The starting design is a nanobody that lies against the strands and neighbouring loops of its target, a DUF2190 domain-containing protein from a marine sediment metagenome. It makes contact through CDR2, CDR3 and part of its framework. Nothing here is measured in a lab: the structures and the effect of every swap are computer predictions.

Target sequence: MTVATVIEAPTIFERRVIANATAVPIGTIMKLTDANTVVVSAADSDPFGGIAWVEHTASEGVTEMTVAMNGRWAITTTAAAIPPGNACSIGGADVVALATEADTIVGSVVGKVLNTIGGGGGVAIVEVGQLV

Starting nanobody: QVQLVESGGGLVQPGGSLRLSCAASGFTLINYINYWVRQAPGKGPEWLSHMIGYGGDTKYTDSVKGRFTISRDNAKNTLYLQMNSLKPDDTAVYYCVALEPYESLEEYWGQGTQVTVSS

Here is the predicted structure of the unmutated complex.
């Protein structure tokens, strides 16, 4: 599972410094590492840094990229259930999971899940940036 | 009337292959998220693979990645699952699902097709 797929285009963007040395495809879920820097997210409960809106190619040194902060996206889930209307958080590389209260504190929440995700996982339809 | 009809299941030996088909009527698969789910006896449903959009963006769960291939024939409005290197653990009822992602968020399910992998 590599990237989120846009369903309804975002309207809110941020410009961030990107610290990754490798290519970052459009739809990659980003981790916020400080006030202005993102890397590709890879771990459960990583702080949410937006979704890559333009492809970033590998380059020497630090560059900048645009991340989407909202929109409706199709995002693969972990195997755990997510009730509709509940918040999801970063659950690993390019996946989301049911958000916990701790995820809210560390800023890991991605958005509100609109559909039902059963215990075998699935594809969440996520309103990114939507507070629950 | 919206309908999804799966076919192509059956009995196969370990290491064998099957191709499942899912014919859709009453709506156009390309406008929906299309996916395969299986349910083994005594277990909950397991999402396997999905396909989104006109270009056919695809994703797979780790247990089937590299062995199963989702595809769609848009002219026939039919979704496929090519299953290779089948294992006894793949024994389940396989369901085709279509999810409307914009307005209703309704899921349409087929009746399922049985796959049995056994010596």
């Amino acid at each position: 599972m590599t990237v989120a797929t846009v369903i309804e285009a975002p309207t809110i963007f941020e410009r961030r410094v990107i610290a990754n040395a490798t290519a970052v495809p459009i739809g990659t879920i980003m981790k916020l590492t400080d006030a202005n820097t993102v890397v590709v997210s890879a771990a459960d409960s990583d702080p949410f840094g937006g979704i890559a809106w333009v492809e970033h190619t590998a380059s020497e040194g630090v560059t900048e990229m645009t991340v989407a902060m909202n929109g409706r996206w199709a995002i693969t889930t972990t195997a755990a259930a997510i009730p509709p209307g509940n918040a999801c958080s970063i659950g690993g590389a390019d996946v989301v999971a049911l958000a916990t209260e701790a995820d809210t504190i560390v800023g890991s929440v991605v958005g509100k899940v609109l559909n039902t995700i059963g215990g075998g996982g699935g594809v969440a339809i996520v309103e990114v940036g939507q507070l629950v | 009337q919206v309908q999804l009809v799966e076919s192509g299941g059956g009995l196969v030996q370990p290491g064998g292959s099957l191709r499942l088909s899912c014919a859709a009527s009453g709506f156009t698969l390309i406008n929906y998220i299309n996916y395969w789910v299986r349910q083994a006896p005594g277990k909950g449903p397991e999402w396997l693979s999905h396909m989104i959009g006109y270009g056919g963006d695809t994703k797979y769960t780790d247990s089937v990645k590299g062995r199963f291939t989702i595809s769609r024939d848009n002219a026939k409005n039919t979704l496929y699952l090519q299953m290779n290197s089948l294992k006894p653990d793949d024994t389940a009822v396989y369901y085709c699902v279509a999810l409307e992602p914009y307005e209703s968020l309704e899921e349409y399910w087929g009746q399922g097709t049985q796959v049995t992998v056994s010596s």

Residues are numbered sequentially along each chain, not by an antibody scheme. The binder's framework residue Trp47 rests on target Thr76, Gly121 and Gly122, and its backbone hydrogen-bonds to that of target Gly120. In CDR2, His50 meets target Val123, Ile52 lies against target Thr5, Asp57 hydrogen-bonds to the same threonine, and Lys59 touches target Met1. In CDR3, Leu99 sits on target Ile125, and Leu105 spans target Leu114 and Ile125. Between them, binder Pro101 and Tyr102 cover target Ile7 and form backbone hydrogen bonds to target Arg72.

Each variant is built on and compared with the reference, the best design so far, which at first is the starting design.

What does p.Asp57Trp do in CDR2? The variant ranks lower, and the reference stays. Aspartate hydrogen-bonds to target Thr5, whereas with tryptophan the complex cannot be modelled reliably. A bulky ring is plausibly a poor substitute for a small hydrogen-bond acceptor, though the new contacts are unknown.

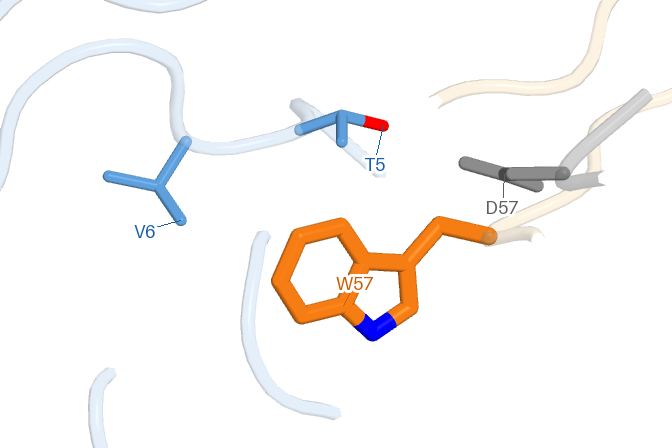
The p.Asp57Trp swap beside target Thr5 and Val6, with the old side chain in gray, the new one in orange and target residues in blue. These views use one predicted model apiece and draw its polar contacts as dashes; only those that persist from model to model count as bonds in the text.

How does p.Tyr102His fare in CDR3? Computed binding goes up, and this variant becomes the reference. Histidine keeps the contact with target Ile7 and the backbone hydrogen bond to target Arg72, but gives up tyrosine's packing against target Glu8. A smaller polar ring may sit more comfortably near that acidic residue, although no new contact accounts for the gain.

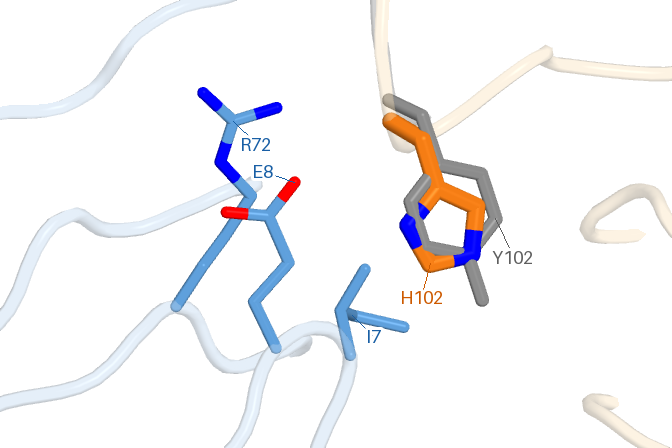
The p.Tyr102His swap with target Ile7, Glu8 and Arg72.

What follows from p.Asn31Asp + p.Tyr54Glu, in CDR1 and CDR2 respectively? The pair ranks higher, and both swaps are carried forward. Neither position touches the target consistently, before or after, so the contacts do not explain the result. The added negative charge might act at a distance, but neither swap can be credited separately.

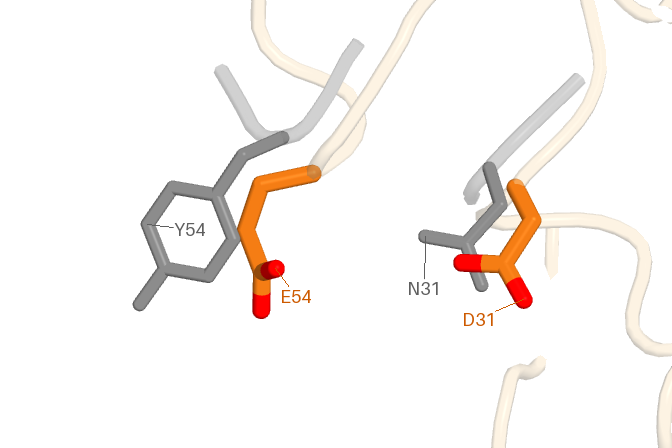
The p.Asn31Asp + p.Tyr54Glu swaps, with no target residue near enough to draw.

Where does p.Pro101Ile leave the design? It ranks far lower and is dropped. Like proline, isoleucine touches target Ile7 and bonds through its backbone to target Arg72, and it also reaches target Ile125. Extra hydrophobic contact is therefore no guarantee of improvement. Proline's ring restricts the backbone, so it may hold CDR3 in a shape that suits this surface.

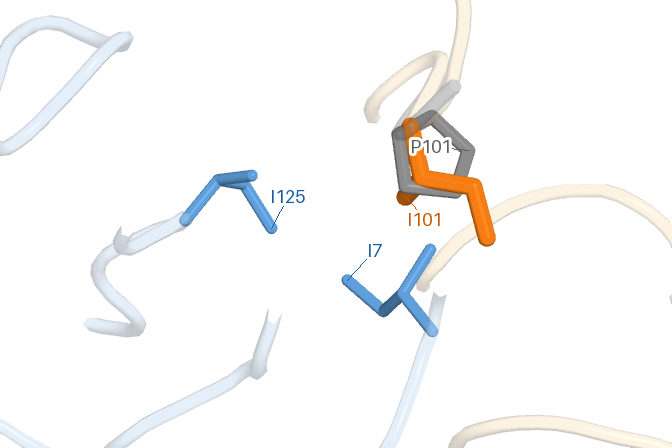
The p.Pro101Ile swap beside target Ile7 and Ile125.

What is the effect of p.Asp57Tyr? Computed binding goes down sharply, so aspartate stays. In the current reference, binder Asp57 both rests against target Thr5 and hydrogen-bonds to it. Tyrosine preserves only the packing, which suggests that the polar bond, and perhaps the negative charge, matters more than simply covering the threonine.

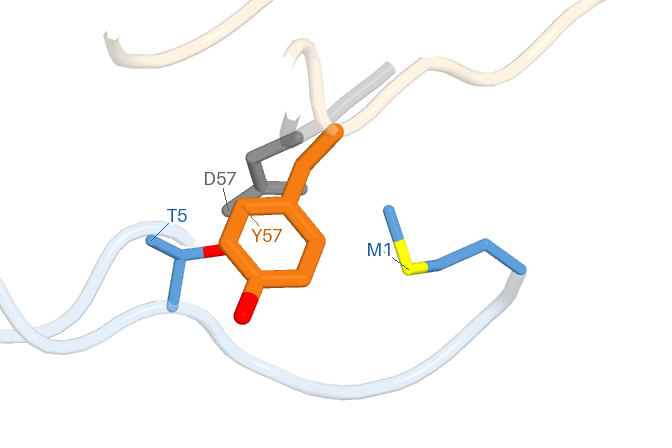
The p.Asp57Tyr swap with target Met1 and Thr5.

How does p.His50Asn, in CDR2, compare with the reference? This swap is expected to hurt and is not kept. Histidine and asparagine both lie against target Val123, so the contacts offer no clear cause. One possibility is that a polar amide makes a poorer surface for valine's methyl groups than the histidine ring does.

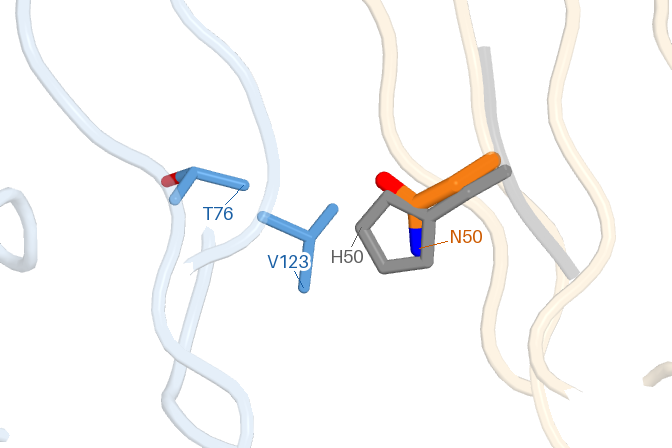
The p.His50Asn swap near target Thr76 and Val123.

What happens when CDR3 takes p.Pro101Tyr + p.Leu105Tyr? The variant ranks far lower, and neither swap is retained. Binder Tyr101 touches target Ile7 and Ile125 but lacks proline's backbone bond to target Arg72. Binder Tyr105 keeps leucine's contacts with target Leu114 and Ile125, adds target Asn115 and forms its own hydrogen bond to target Arg72.

Elsewhere, binder Trp47 loses target Gly121, and binder His102 loses target Ile7. The larger rings may shift the way the nanobody sits, though the cost cannot be divided between them.

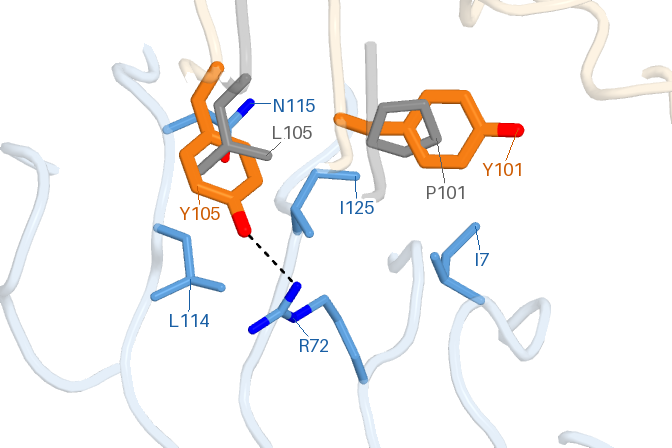
The p.Pro101Tyr + p.Leu105Tyr swaps among target Ile7, Arg72, Leu114, Asn115 and Ile125.

What does p.His50Thr do? Computed binding goes up by a large margin, making this the new reference. Threonine rests on target Val123 as histidine does, and the new interactions appear elsewhere. Binder Lys59 gains hydrogen bonds to target Thr5 and the backbone of target Val3, while binder His102 gains one to target Glu8.

A short, branched side chain may let the surfaces settle together while offering the valine a methyl group. Smaller size alone is an unlikely explanation, since asparagine is also smaller than histidine and ranks lower.

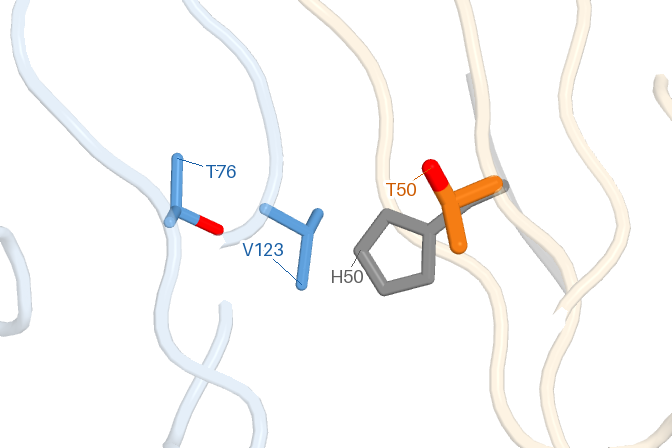
The p.His50Thr swap near target Thr76 and Val123.

How does the design respond to p.Lys59Thr + p.His102Val? It ranks far lower, leaving the reference unchanged. Binder Lys59 lies along target Thr2 and Val123 and bonds to target Val3 and Thr5, while binder His102 engages target Ile7, Glu8 and Arg72. The variant has no dependable modelled placement. Threonine lacks lysine's reach and valine's side chain cannot hydrogen-bond, so either swap, or both, could be responsible.

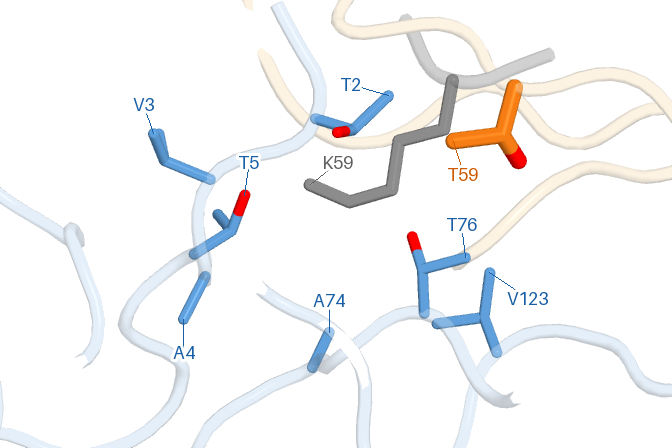
The p.Lys59Thr swap with target Thr2, Val3, Ala4, Thr5, Ala74, Thr76 and Val123.

What does p.Pro101Ile do now that the binder carries Thr50? Computed binding again goes down steeply, and proline stays. Isoleucine preserves the contact with target Ile7 and the backbone bond to target Arg72, this time without adding target Ile125. Unchanged partners cannot explain the drop, but seeing it in both backgrounds supports a role for proline in shaping the loop.

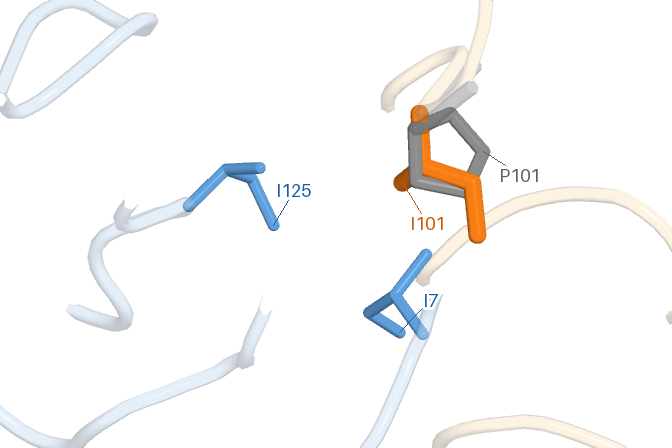
The p.Pro101Ile swap with target Ile7 and Ile125.

Where does p.Lys59Tyr + p.Pro101Trp rank? It falls far below the reference and is set aside. The predicted arrangement is too uncertain for its contacts to be read. The swaps remove both the amine that bonds to target Val3 and Thr5 and the proline that sits on target Ile7. Large aromatic groups may fit poorly here, but their individual effects are unresolved.

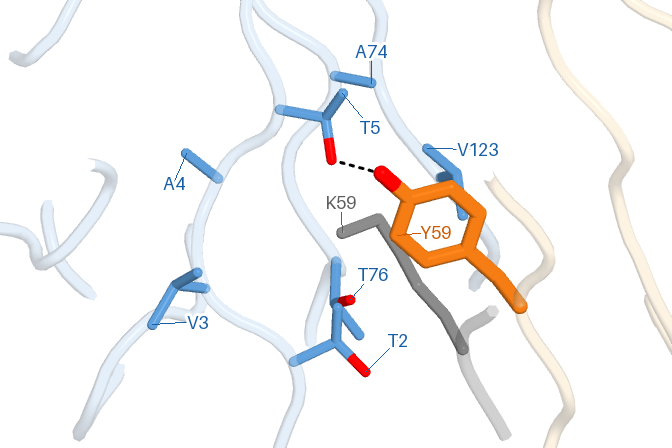
The p.Lys59Tyr swap with target Thr2, Val3, Ala4, Thr5, Ala74, Thr76 and Val123.

What comes of p.Asp57Thr + p.Leu99Thr? Together they are expected to hurt greatly, and neither is kept. Binder Thr57 only grazes target Thr5, without aspartate's hydrogen bond, while binder Thr99 still meets target Ile125. Binder His102 gains packing against target Glu8, but binder Trp47 loses its backbone bond to target Gly120. The lost bonds may outweigh the gain, although neither swap can be singled out.

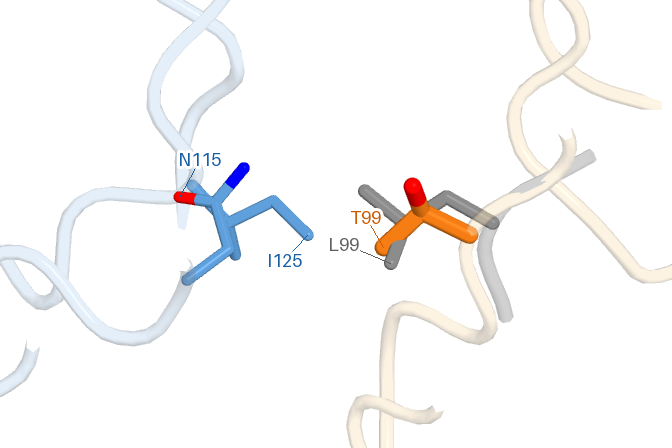
The p.Leu99Thr swap beside target Asn115 and Ile125.

How does p.Leu99Arg fare in CDR3? The variant ranks far lower, so leucine remains. Leucine makes a hydrophobic contact with target Ile125, while the arginine variant yields no trustworthy arrangement on the target. A long, charged side chain is probably ill suited to this nonpolar spot, where it would have to shed its surrounding water.

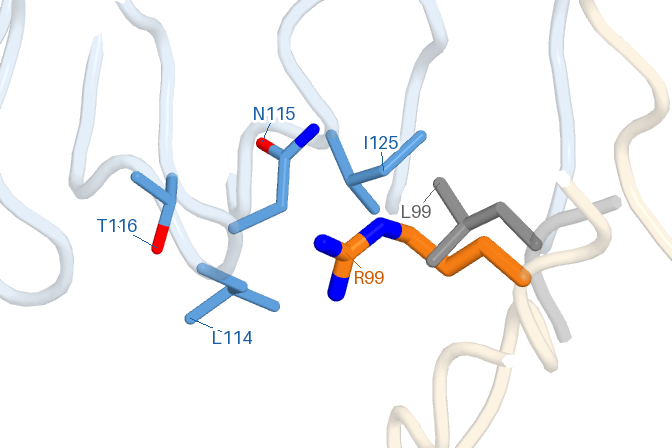
The p.Leu99Arg swap with target Leu114, Asn115, Thr116 and Ile125.

What is the effect of p.Asp57Glu? Computed binding is about the same, and the reference keeps aspartate. Glutamate reproduces both the hydrogen bond and the packing with target Thr5. Set beside the other swaps at this position, this suggests that the carboxylate is the useful feature and that a little extra length is tolerated.

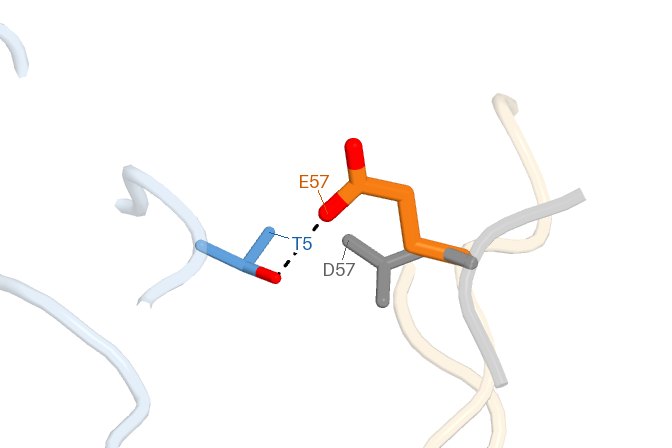
The p.Asp57Glu swap beside target Thr5.

What happens with p.Ile52His in CDR2? Computed binding goes down a long way, and the swap is discarded. Isoleucine sits against target Thr5, whereas histidine only brushes target Thr5, Val6 and Ile7. Binder Asp57 also loses both its bond and its packing with that threonine, and binder Trp47 loses target Gly121. Isoleucine thus seems to help seat other residues as well as making its own contact.

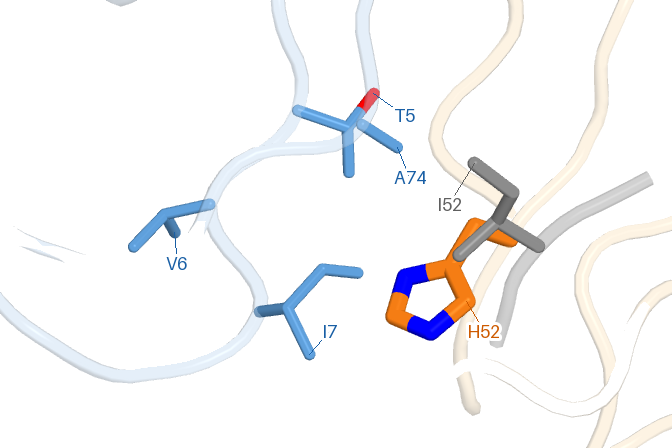
The p.Ile52His swap among target Thr5, Val6, Ile7 and Ala74.

How does p.His102Asn compare? It ranks lower, and histidine is retained. Asparagine keeps the backbone bond to target Arg72, which needs no particular side chain, but loses the contact with target Ile7 and the hydrogen bond to target Glu8. Binder Lys59 also comes away from target Thr2. Histidine appears to combine a packing surface with polar reach in a way the shorter amide cannot.

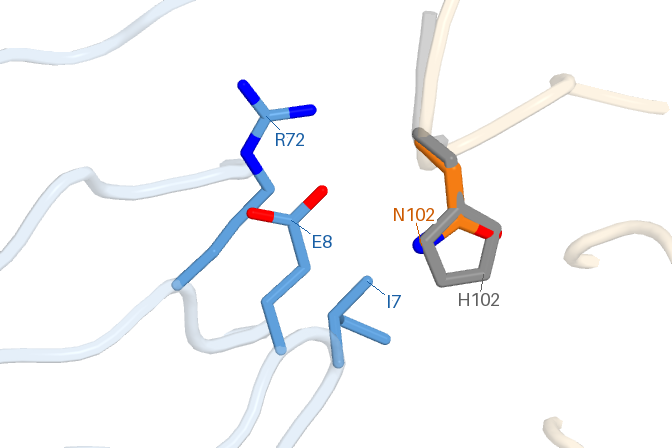
The p.His102Asn swap with target Ile7, Glu8 and Arg72.

What does p.Ile52Asn do? It is expected to hurt badly, and the reference stands. Isoleucine's contact with target Thr5 has no counterpart to inspect, because the variant cannot be placed with confidence. As with histidine at this position, a polar replacement probably removes a nonpolar surface that fits the threonine.

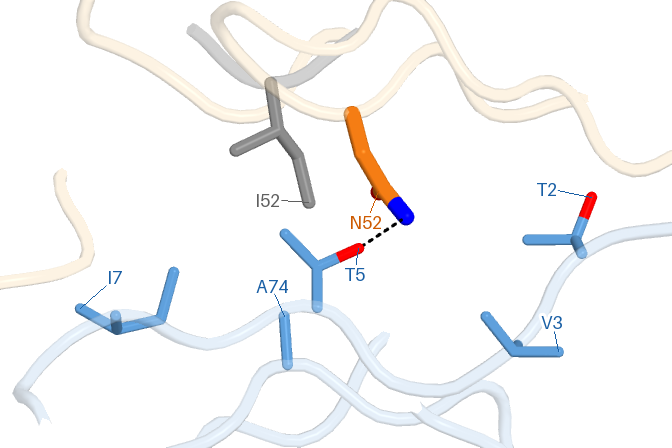
The p.Ile52Asn swap with target Thr2, Val3, Thr5, Ile7 and Ala74.

The best design overall carries p.Asn31Asp + p.His50Thr + p.Tyr54Glu + p.Tyr102His. It ranks far higher than the starting design, and its interface is predicted with confidence.

Final nanobody: QVQLVESGGGLVQPGGSLRLSCAASGFTLIDYINYWVRQAPGKGPEWLSTMIGEGGDTKYTDSVKGRFTISRDNAKNTLYLQMNSLKPDDTAVYYCVALEPHESLEEYWGQGTQVTVSS

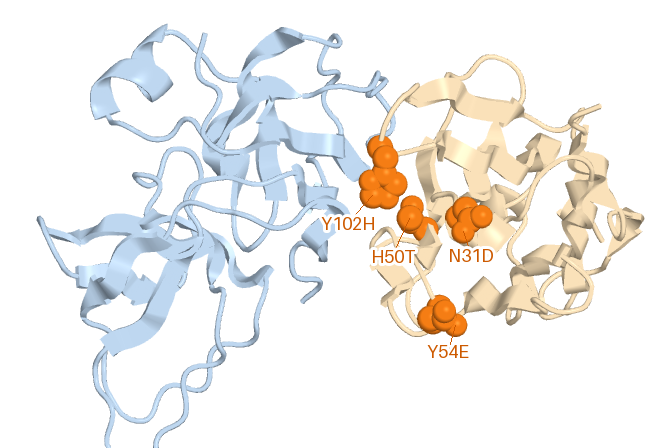
The whole final complex, with the target in pale blue, the binder in pale orange and the side chains that differ from the start as orange spheres.

Against this target, the predictions favor compact packing supported by well-placed hydrogen bonds. In CDR2, that means threonine at 50 against target Val123, and nonpolar isoleucine at 52 with aspartate or glutamate at 57 against target Thr5. Binder Lys59 reaches target Val3 and Thr5 with hydrogen bonds, though it is only ever replaced alongside another residue. In CDR3, the predictions favor hydrophobic leucine at 99 against target Ile125, then proline at 101 and histidine at 102 over target Ile7, with their backbones bonded to target Arg72 and the histidine to target Glu8.

Binder Trp47 and Leu105 complete the modelled interface, although neither is tested alone, and acidic residues at binder positions 31 and 54 are favored as a pair without steady contact. The binder changes that the predictions count against are aromatic rings at 57, polar replacements at 52, arginine at 99, asparagine at 50 or 102, and giving up Pro101, even for a side chain that touches more of the target.